An isoleucine ringed by arginines sits on a helix of our target, a DUF3006 domain-containing protein from Gemmiger, and offers a binder a greasy spot amid positive charge.

The target sequence was: MLCSVDRITPRTVYLEDEEGRTLTVAPDQLAPGVAEGDLVRQESDNLWHTDPAATEARRARIRARLDRLNRKEP

The starting minibinder was: SMIKKYKAEIKILAAQLNALQAIVDALEKEAEALRKKGLEDSPEGKRLTSKIFKLESVMYRKVKKVDALDEKIAALQ

The predicted pose of the binder on its target:
Amino acid sequence: MLCSVDRITPRTVYLEDEEGRTLTVAPDQLAPGVAEGDLVRQESDNLWHTDPAATEARRARIRARLDRLNRKEP
Amino acid sequence: SMIKKYKAEIKILAAQLNALQAIVDALEKEAEALRKKGLEDSPEGKRLTSKIFKLESVMYRKVKKVDALDEKIAALQ
Repeated sequence: MLCSVDRITPRTVYLEDEEGRTLTVAPDQLAPGVAEGDLVRQESDNLWHTDPAATEARRARIRARLDRLNRKEP
Repeated sequence: SMIKKYKAEIKILAAQLNALQAIVDALEKEAEALRKKGLEDSPEGKRLTSKIFKLESVMYRKVKKVDALDEKIAALQ
């Protein structure tokens, strides 16, 4: 599940999932170097890591669908 | 017919997706301008990244709806 890091406080990290729902996690569940505004995924180590490849894959799928829809005329 | 209804729904979603993409494109231009100044990690740069992510999440949910409608149409043909 890909999430956005909305806010990091000393006690709580606020994530927003793809459905727009807020999750809360402990700051020690973030991999080193994760910051507010990053896109993250929980990995097999149970830490949330940045996932730029998943972000680009989602963006590519959106663009491919838009390209198809815009070429499909009534 | 159901196929005509599903195609109408896809047209609405396509219009919504195109409108959202235009907004994302504008935000991407702002983010690019900040990146050229070395400010992508500034508070403003991070705010743009988060806003783009949230809009793209809305778009992705609509893309999934289009895919589901396409499957329904295919099942009826």

That isoleucine is Ile62. The binder's second helix covered it with Met59, Tyr60 and Val63, paired acidic side chains with the surrounding arginines, and reached the target's neighbouring strands. Its first helix lay against target Leu66 and Leu69. All structures and binding changes here were computed, and none was measured at the bench.

## Trial 1: F53A

The mutation F53A was predicted to boost binding. On the binder's second helix, Phe53 had rested against target Leu2, Cys3, Ser4, Leu39 and Arg58, with a backbone hydrogen bond to that arginine. Alanine touched only target Gly37, but binder Arg61 gained a salt bridge to target Glu16. Perhaps the ring, for all its contacts, had kept the helix from settling. This variant became the current lead.

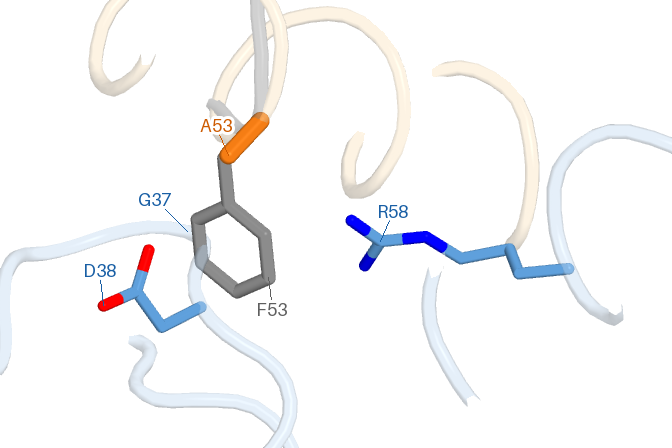
F53A beside target Gly37, Asp38 and Arg58, with the old binder laid onto the new pose, the old side chain gray, the new one orange and target residues blue. Throughout, dashed lines are the polar contacts of just the one model drawn; a bond that most other predictions lack is treated as absent in the text.

## Trial 2: V63Q

With V63Q, predicted affinity fell. Glutamine still lay against target Ile62 and Arg65, but its polar amide probably suited the isoleucine less than valine did. Although new contacts formed elsewhere, binder Leu17 lost target Leu66, and binder Asp70 lost its salt bridge to Arg68. Valine stayed.

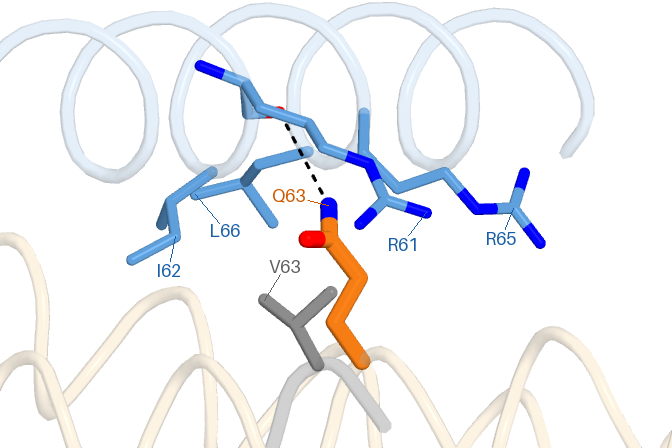
V63Q among target Arg61, Ile62, Arg65 and Leu66.

## Trial 3: L17F, A53Q, D70E

Together, L17F, A53Q and D70E were predicted to be severely damaging. In the current lead, Leu17 met target Leu66, Ala53 met Gly37, and Asp70 paired with Arg68. The variant could not be placed reliably, so its contacts were unknown. All three side chains grew, making crowding plausible, and none was kept.

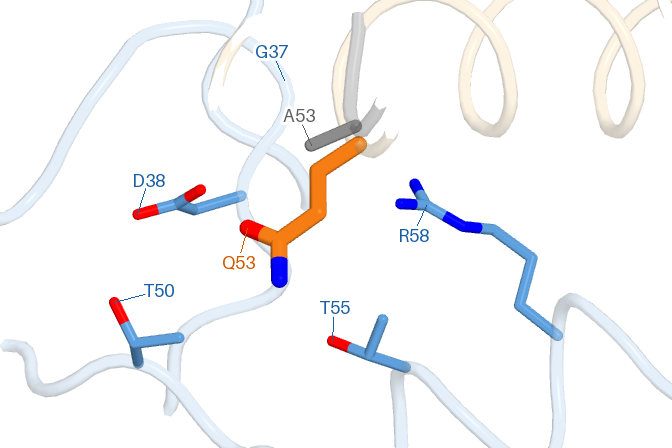
A53Q near target Gly37, Asp38 and Arg58, with the variant laid onto the earlier pose.

## Trial 4: L17P, S50D, A53K

Predicted affinity was far lower with L17P, S50D and A53K, and the set was dropped. No trustworthy arrangement of the complex emerged. Proline may have disrupted the first helix where leucine had met target Leu66. Aspartate would also bring negative charge toward target Glu36, which serine had only grazed, while lysine might not fit against target Gly37.

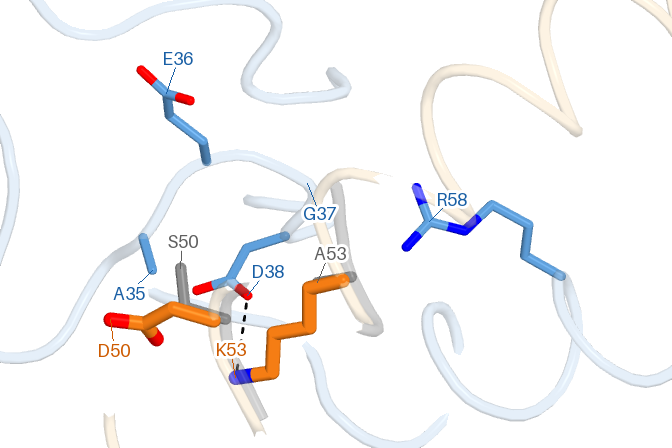
A53K and S50D beside target Ala35, Glu36, Gly37, Asp38 and Arg58.

## Trial 5: I52L, K64D, D67N

The variant carrying I52L, K64D and D67N was predicted to bind much worse. On the second helix, position 52 lost its faint touch on target Arg59, and position 64 traded a salt bridge with target Glu16 for one with target Arg61. Asn67 hydrogen-bonded to target Arg65, where aspartate had paired with both Arg61 and Arg65. Binder Asp70 switched from Arg68 to Arg65, and binder Glu28 lost Arg59. Disturbed charge pairing may explain the drop, though no single mutation could be blamed. The current lead stood.

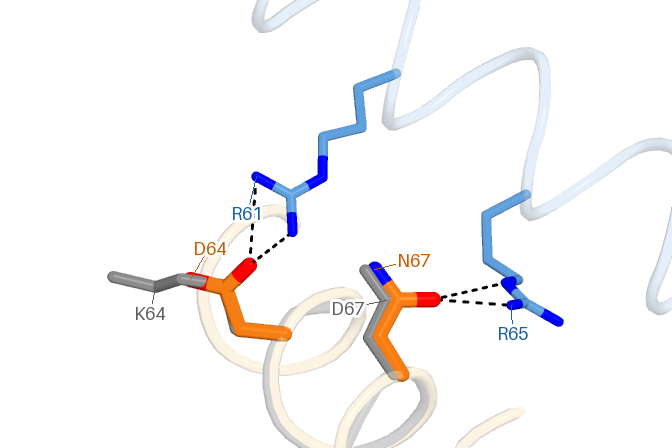
D67N and K64D with target Arg61 and Arg65, the old binder laid onto the new pose.

## Trial 6: I52A, V66Y

I52A with V66Y was predicted to diminish binding. Ala52 made no lasting contact, while Tyr66 lay against target Arg65 and Leu69, as valine had. The bigger ring may have shifted the binder, which gained contacts with target Glu18, Glu36 and Gly37 while its Leu17 and Asp70 lost Leu66 and Arg68. Neither mutation was retained.

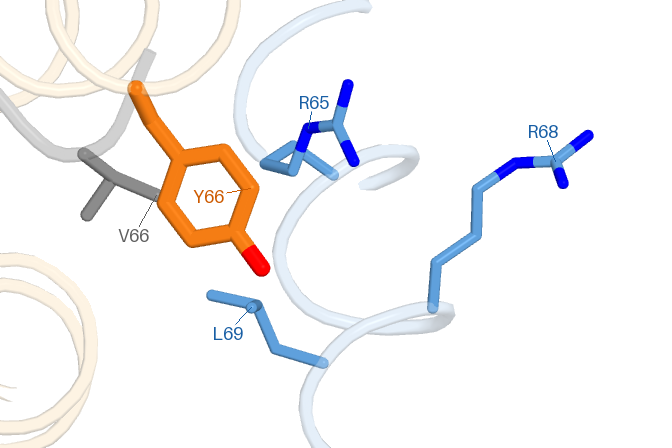
V66Y next to target Arg65, Arg68 and Leu69.

## Trial 7: A14K, Y60D

With A14K and Y60D, predicted affinity rose. On the first helix, Ala14 had simply touched target Leu69; lysine kept that contact, hydrogen-bonded to the leucine's backbone and reached Asn70. On the second, Asp60 stayed against target Arg58 and Ile62 and replaced tyrosine's hydrogen bond to target Arg61 with a salt bridge. Binder Asp67 gave up that arginine, and binder Asp70 moved from Arg68 to Arg65. Longer reach, better charge matching or both may have helped, and both mutations entered the current lead.

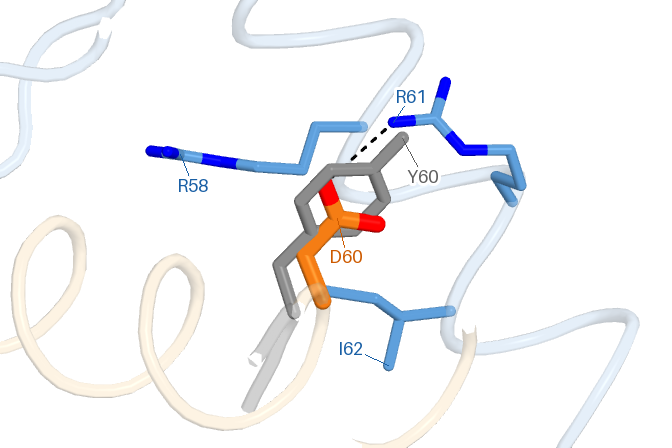
Y60D against target Arg58, Arg61 and Ile62.

## Trial 8: K64L

K64L was predicted to be damaging. Binder Lys64 had only brushed target Glu18, and leucine found no stable partner, so the contacts did not explain the result. Lysine remained.

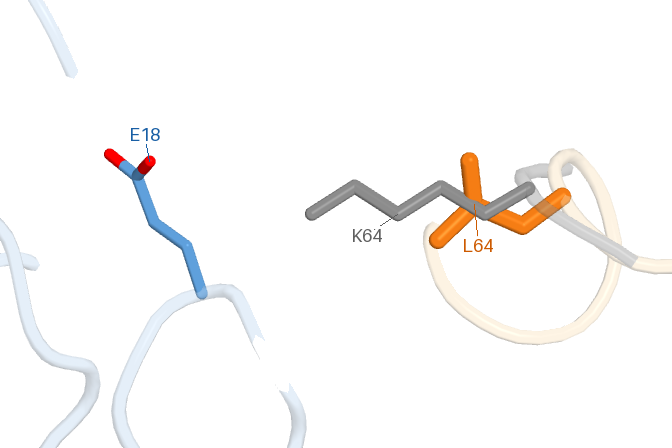
K64L near target Glu18.

## Trial 9: L17H, E28P

Predicted affinity fell steeply with L17H and E28P, and both were discarded. These first-helix positions had supplied a hydrophobic contact with target Leu66 and a salt bridge to Arg59. The variant had no dependable placement, but histidine is more polar than leucine, and proline both removes the charge and tends to break helices.

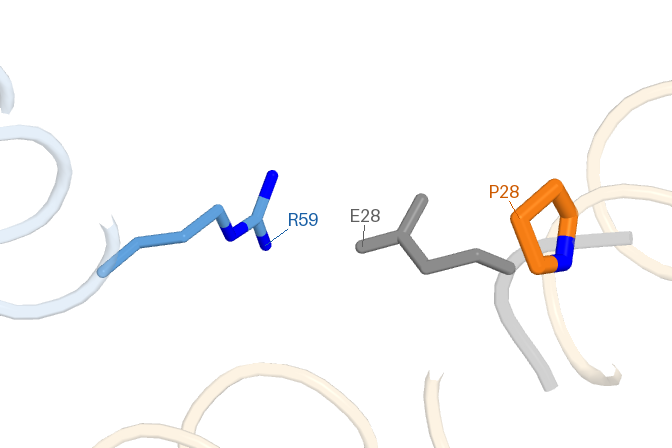
E28P near target Arg59, with the variant laid onto the earlier pose.

## Trial 10: S57M, V66S, D67N

The combination of S57M, V66S and D67N was predicted to be advantageous. Binder Ser57 had scarcely reached the target, whereas methionine lay across Ser4, Asp6 and Gly37, plausibly filling space over the strands. Farther along the second helix, Ser66 exchanged valine's contact with target Leu69 for hydrogen bonding to Arg65. Asn67 replaced a salt bridge to target Arg65 with hydrogen bonds to Arg65 and Arg68. All three joined the current lead, their separate contributions unknown; D67N had also appeared in the unfavorable trial 5.

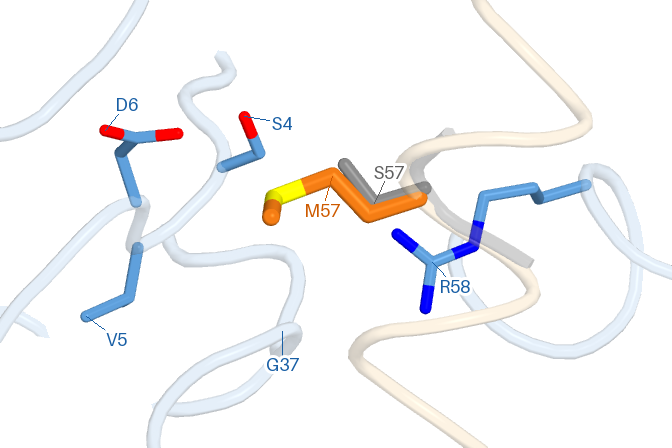
S57M with target Ser4, Val5, Asp6, Gly37 and Arg58.

## Trial 11: L17I, E56H, M57A

L17I, E56H and M57A were predicted to diminish binding greatly. Binder Ile17 still met target Leu66. His56 lay against target Arg58, Arg59 and Ile62 but lacked glutamate's salt bridge to Arg59, and Ala57 surrendered most of methionine's contact with the strands. Binder Arg61 also lost its salt bridge to target Asp6. These losses probably added up, and the current lead was unchanged.

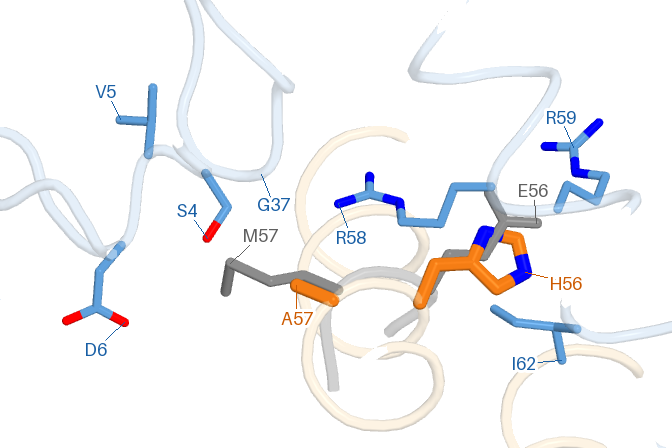
E56H and M57A with target Ser4, Asp6, Gly37, Arg58, Arg59 and Ile62.

## Trial 12: S50T

S50T was predicted to be tolerated, without a gain, and was not adopted. Both small hydroxyl side chains merely skimmed target Ala35 and Glu36 from the second helix.

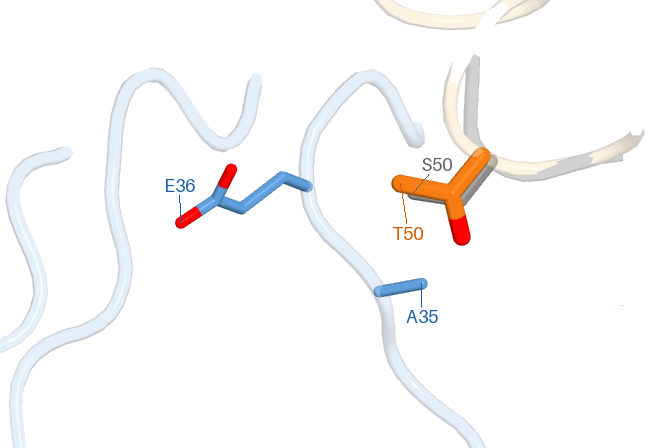
S50T beside target Ala35 and Glu36.

## Trial 13: D41E

Predicted affinity held about level with D41E. This binder loop position kept its charge and engaged the target in neither form. Aspartate stayed.

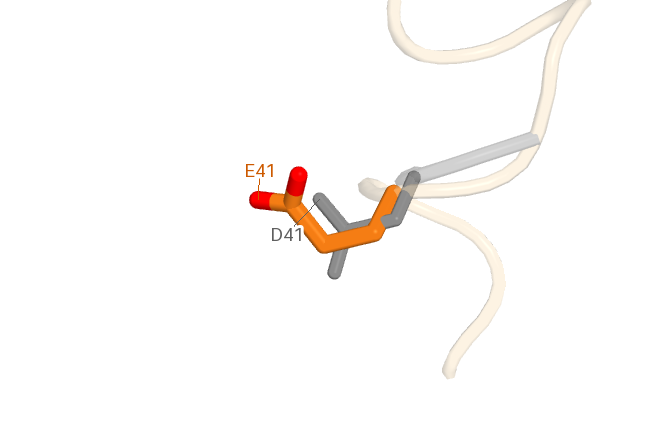
D41E, with no target residue close enough to draw.

## Trial 14: E30Q

E30Q left predicted binding essentially unchanged and was not kept. Neither side chain had a lasting target partner from this first-helix position, so removing the charge broke no interface salt bridge.

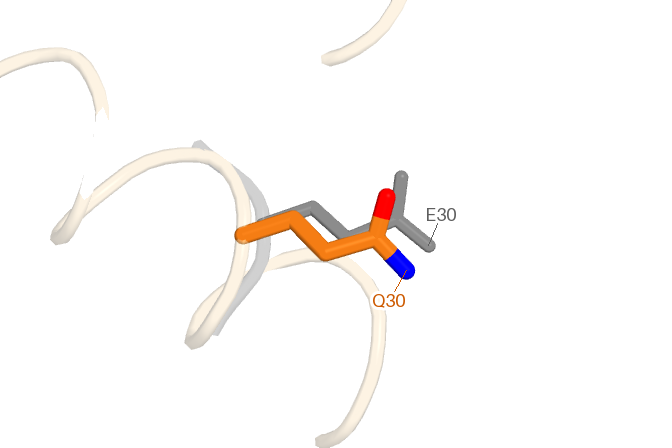
E30Q, with no target residue within drawing range.

## Trial 15: L20F

The L20F variant was predicted to bind about as well as the current lead, which kept its leucine. Even the larger ring made no consistent target contact from this spot on the first helix.

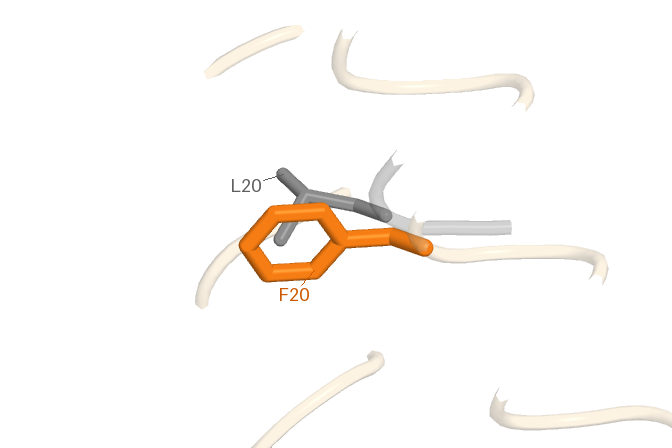
L20F, with no target residue near enough to show.

## Trial 16: M57Y, V63Q

With M57Y and V63Q, predicted affinity was much lower, and the pair was rejected. Binder Met57 had covered the target strands, and Val63 had met target Ile62 and Arg65; the variant gave no credible complex. V63Q alone had been unfavorable in an earlier lead, and a rigid tyrosine may have fitted poorly where flexible methionine lay.

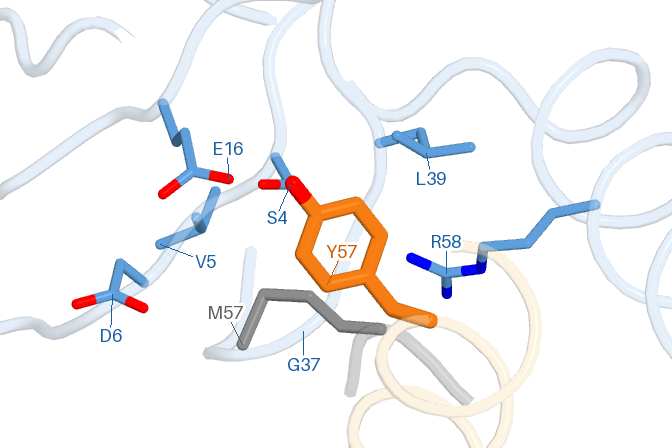
M57Y near target Ser4, Asp6, Glu16, Gly37 and Arg58, with the variant laid onto the earlier pose.

## What the predictions favored

The best design came from trial 10 and carried A14K, F53A, S57M, Y60D, V66S and D67N. It was predicted to bind far better than the start, with a confidently modelled interface.

Its sequence was: SMIKKYKAEIKILKAQLNALQAIVDALEKEAEALRKKGLEDSPEGKRLTSKIAKLEMVMDRKVKKSNALDEKIAALQ

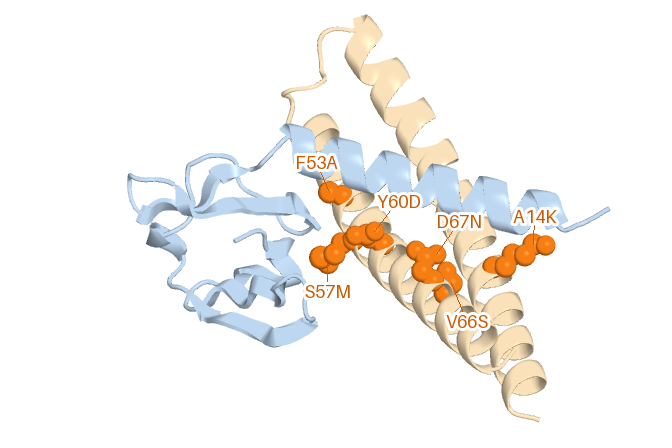
The final complex, with the target pale blue, the binder pale orange and side chains that differ from the start as orange spheres.

The predictions favored hydrophobic cover along the target helix, with binder Met59 and Val63 on Ile62, Leu17 on Leu66, and the long Lys14 reaching Leu69. Around it, the best design met the arginines with acidic or hydrogen-bonding groups: binder Glu28 and Glu56 for target Arg59, Asp60 for Arg61, and Ser66, Asn67 and Asp70 for Arg65. Over the target strands, it used a small residue at 53, a flexible hydrophobic one at 57, and binder Arg61 paired with target Asp6 and Glu16. Of the gains, only F53A was isolated.

The predictions argued against phenylalanine at binder position 53, glutamine at 63 and leucine at 64. Less directly, since these mutations came in groups, they also discouraged prolines in the first helix, tyrosine at 57 or 66, and removing the acidic partners of target Arg59.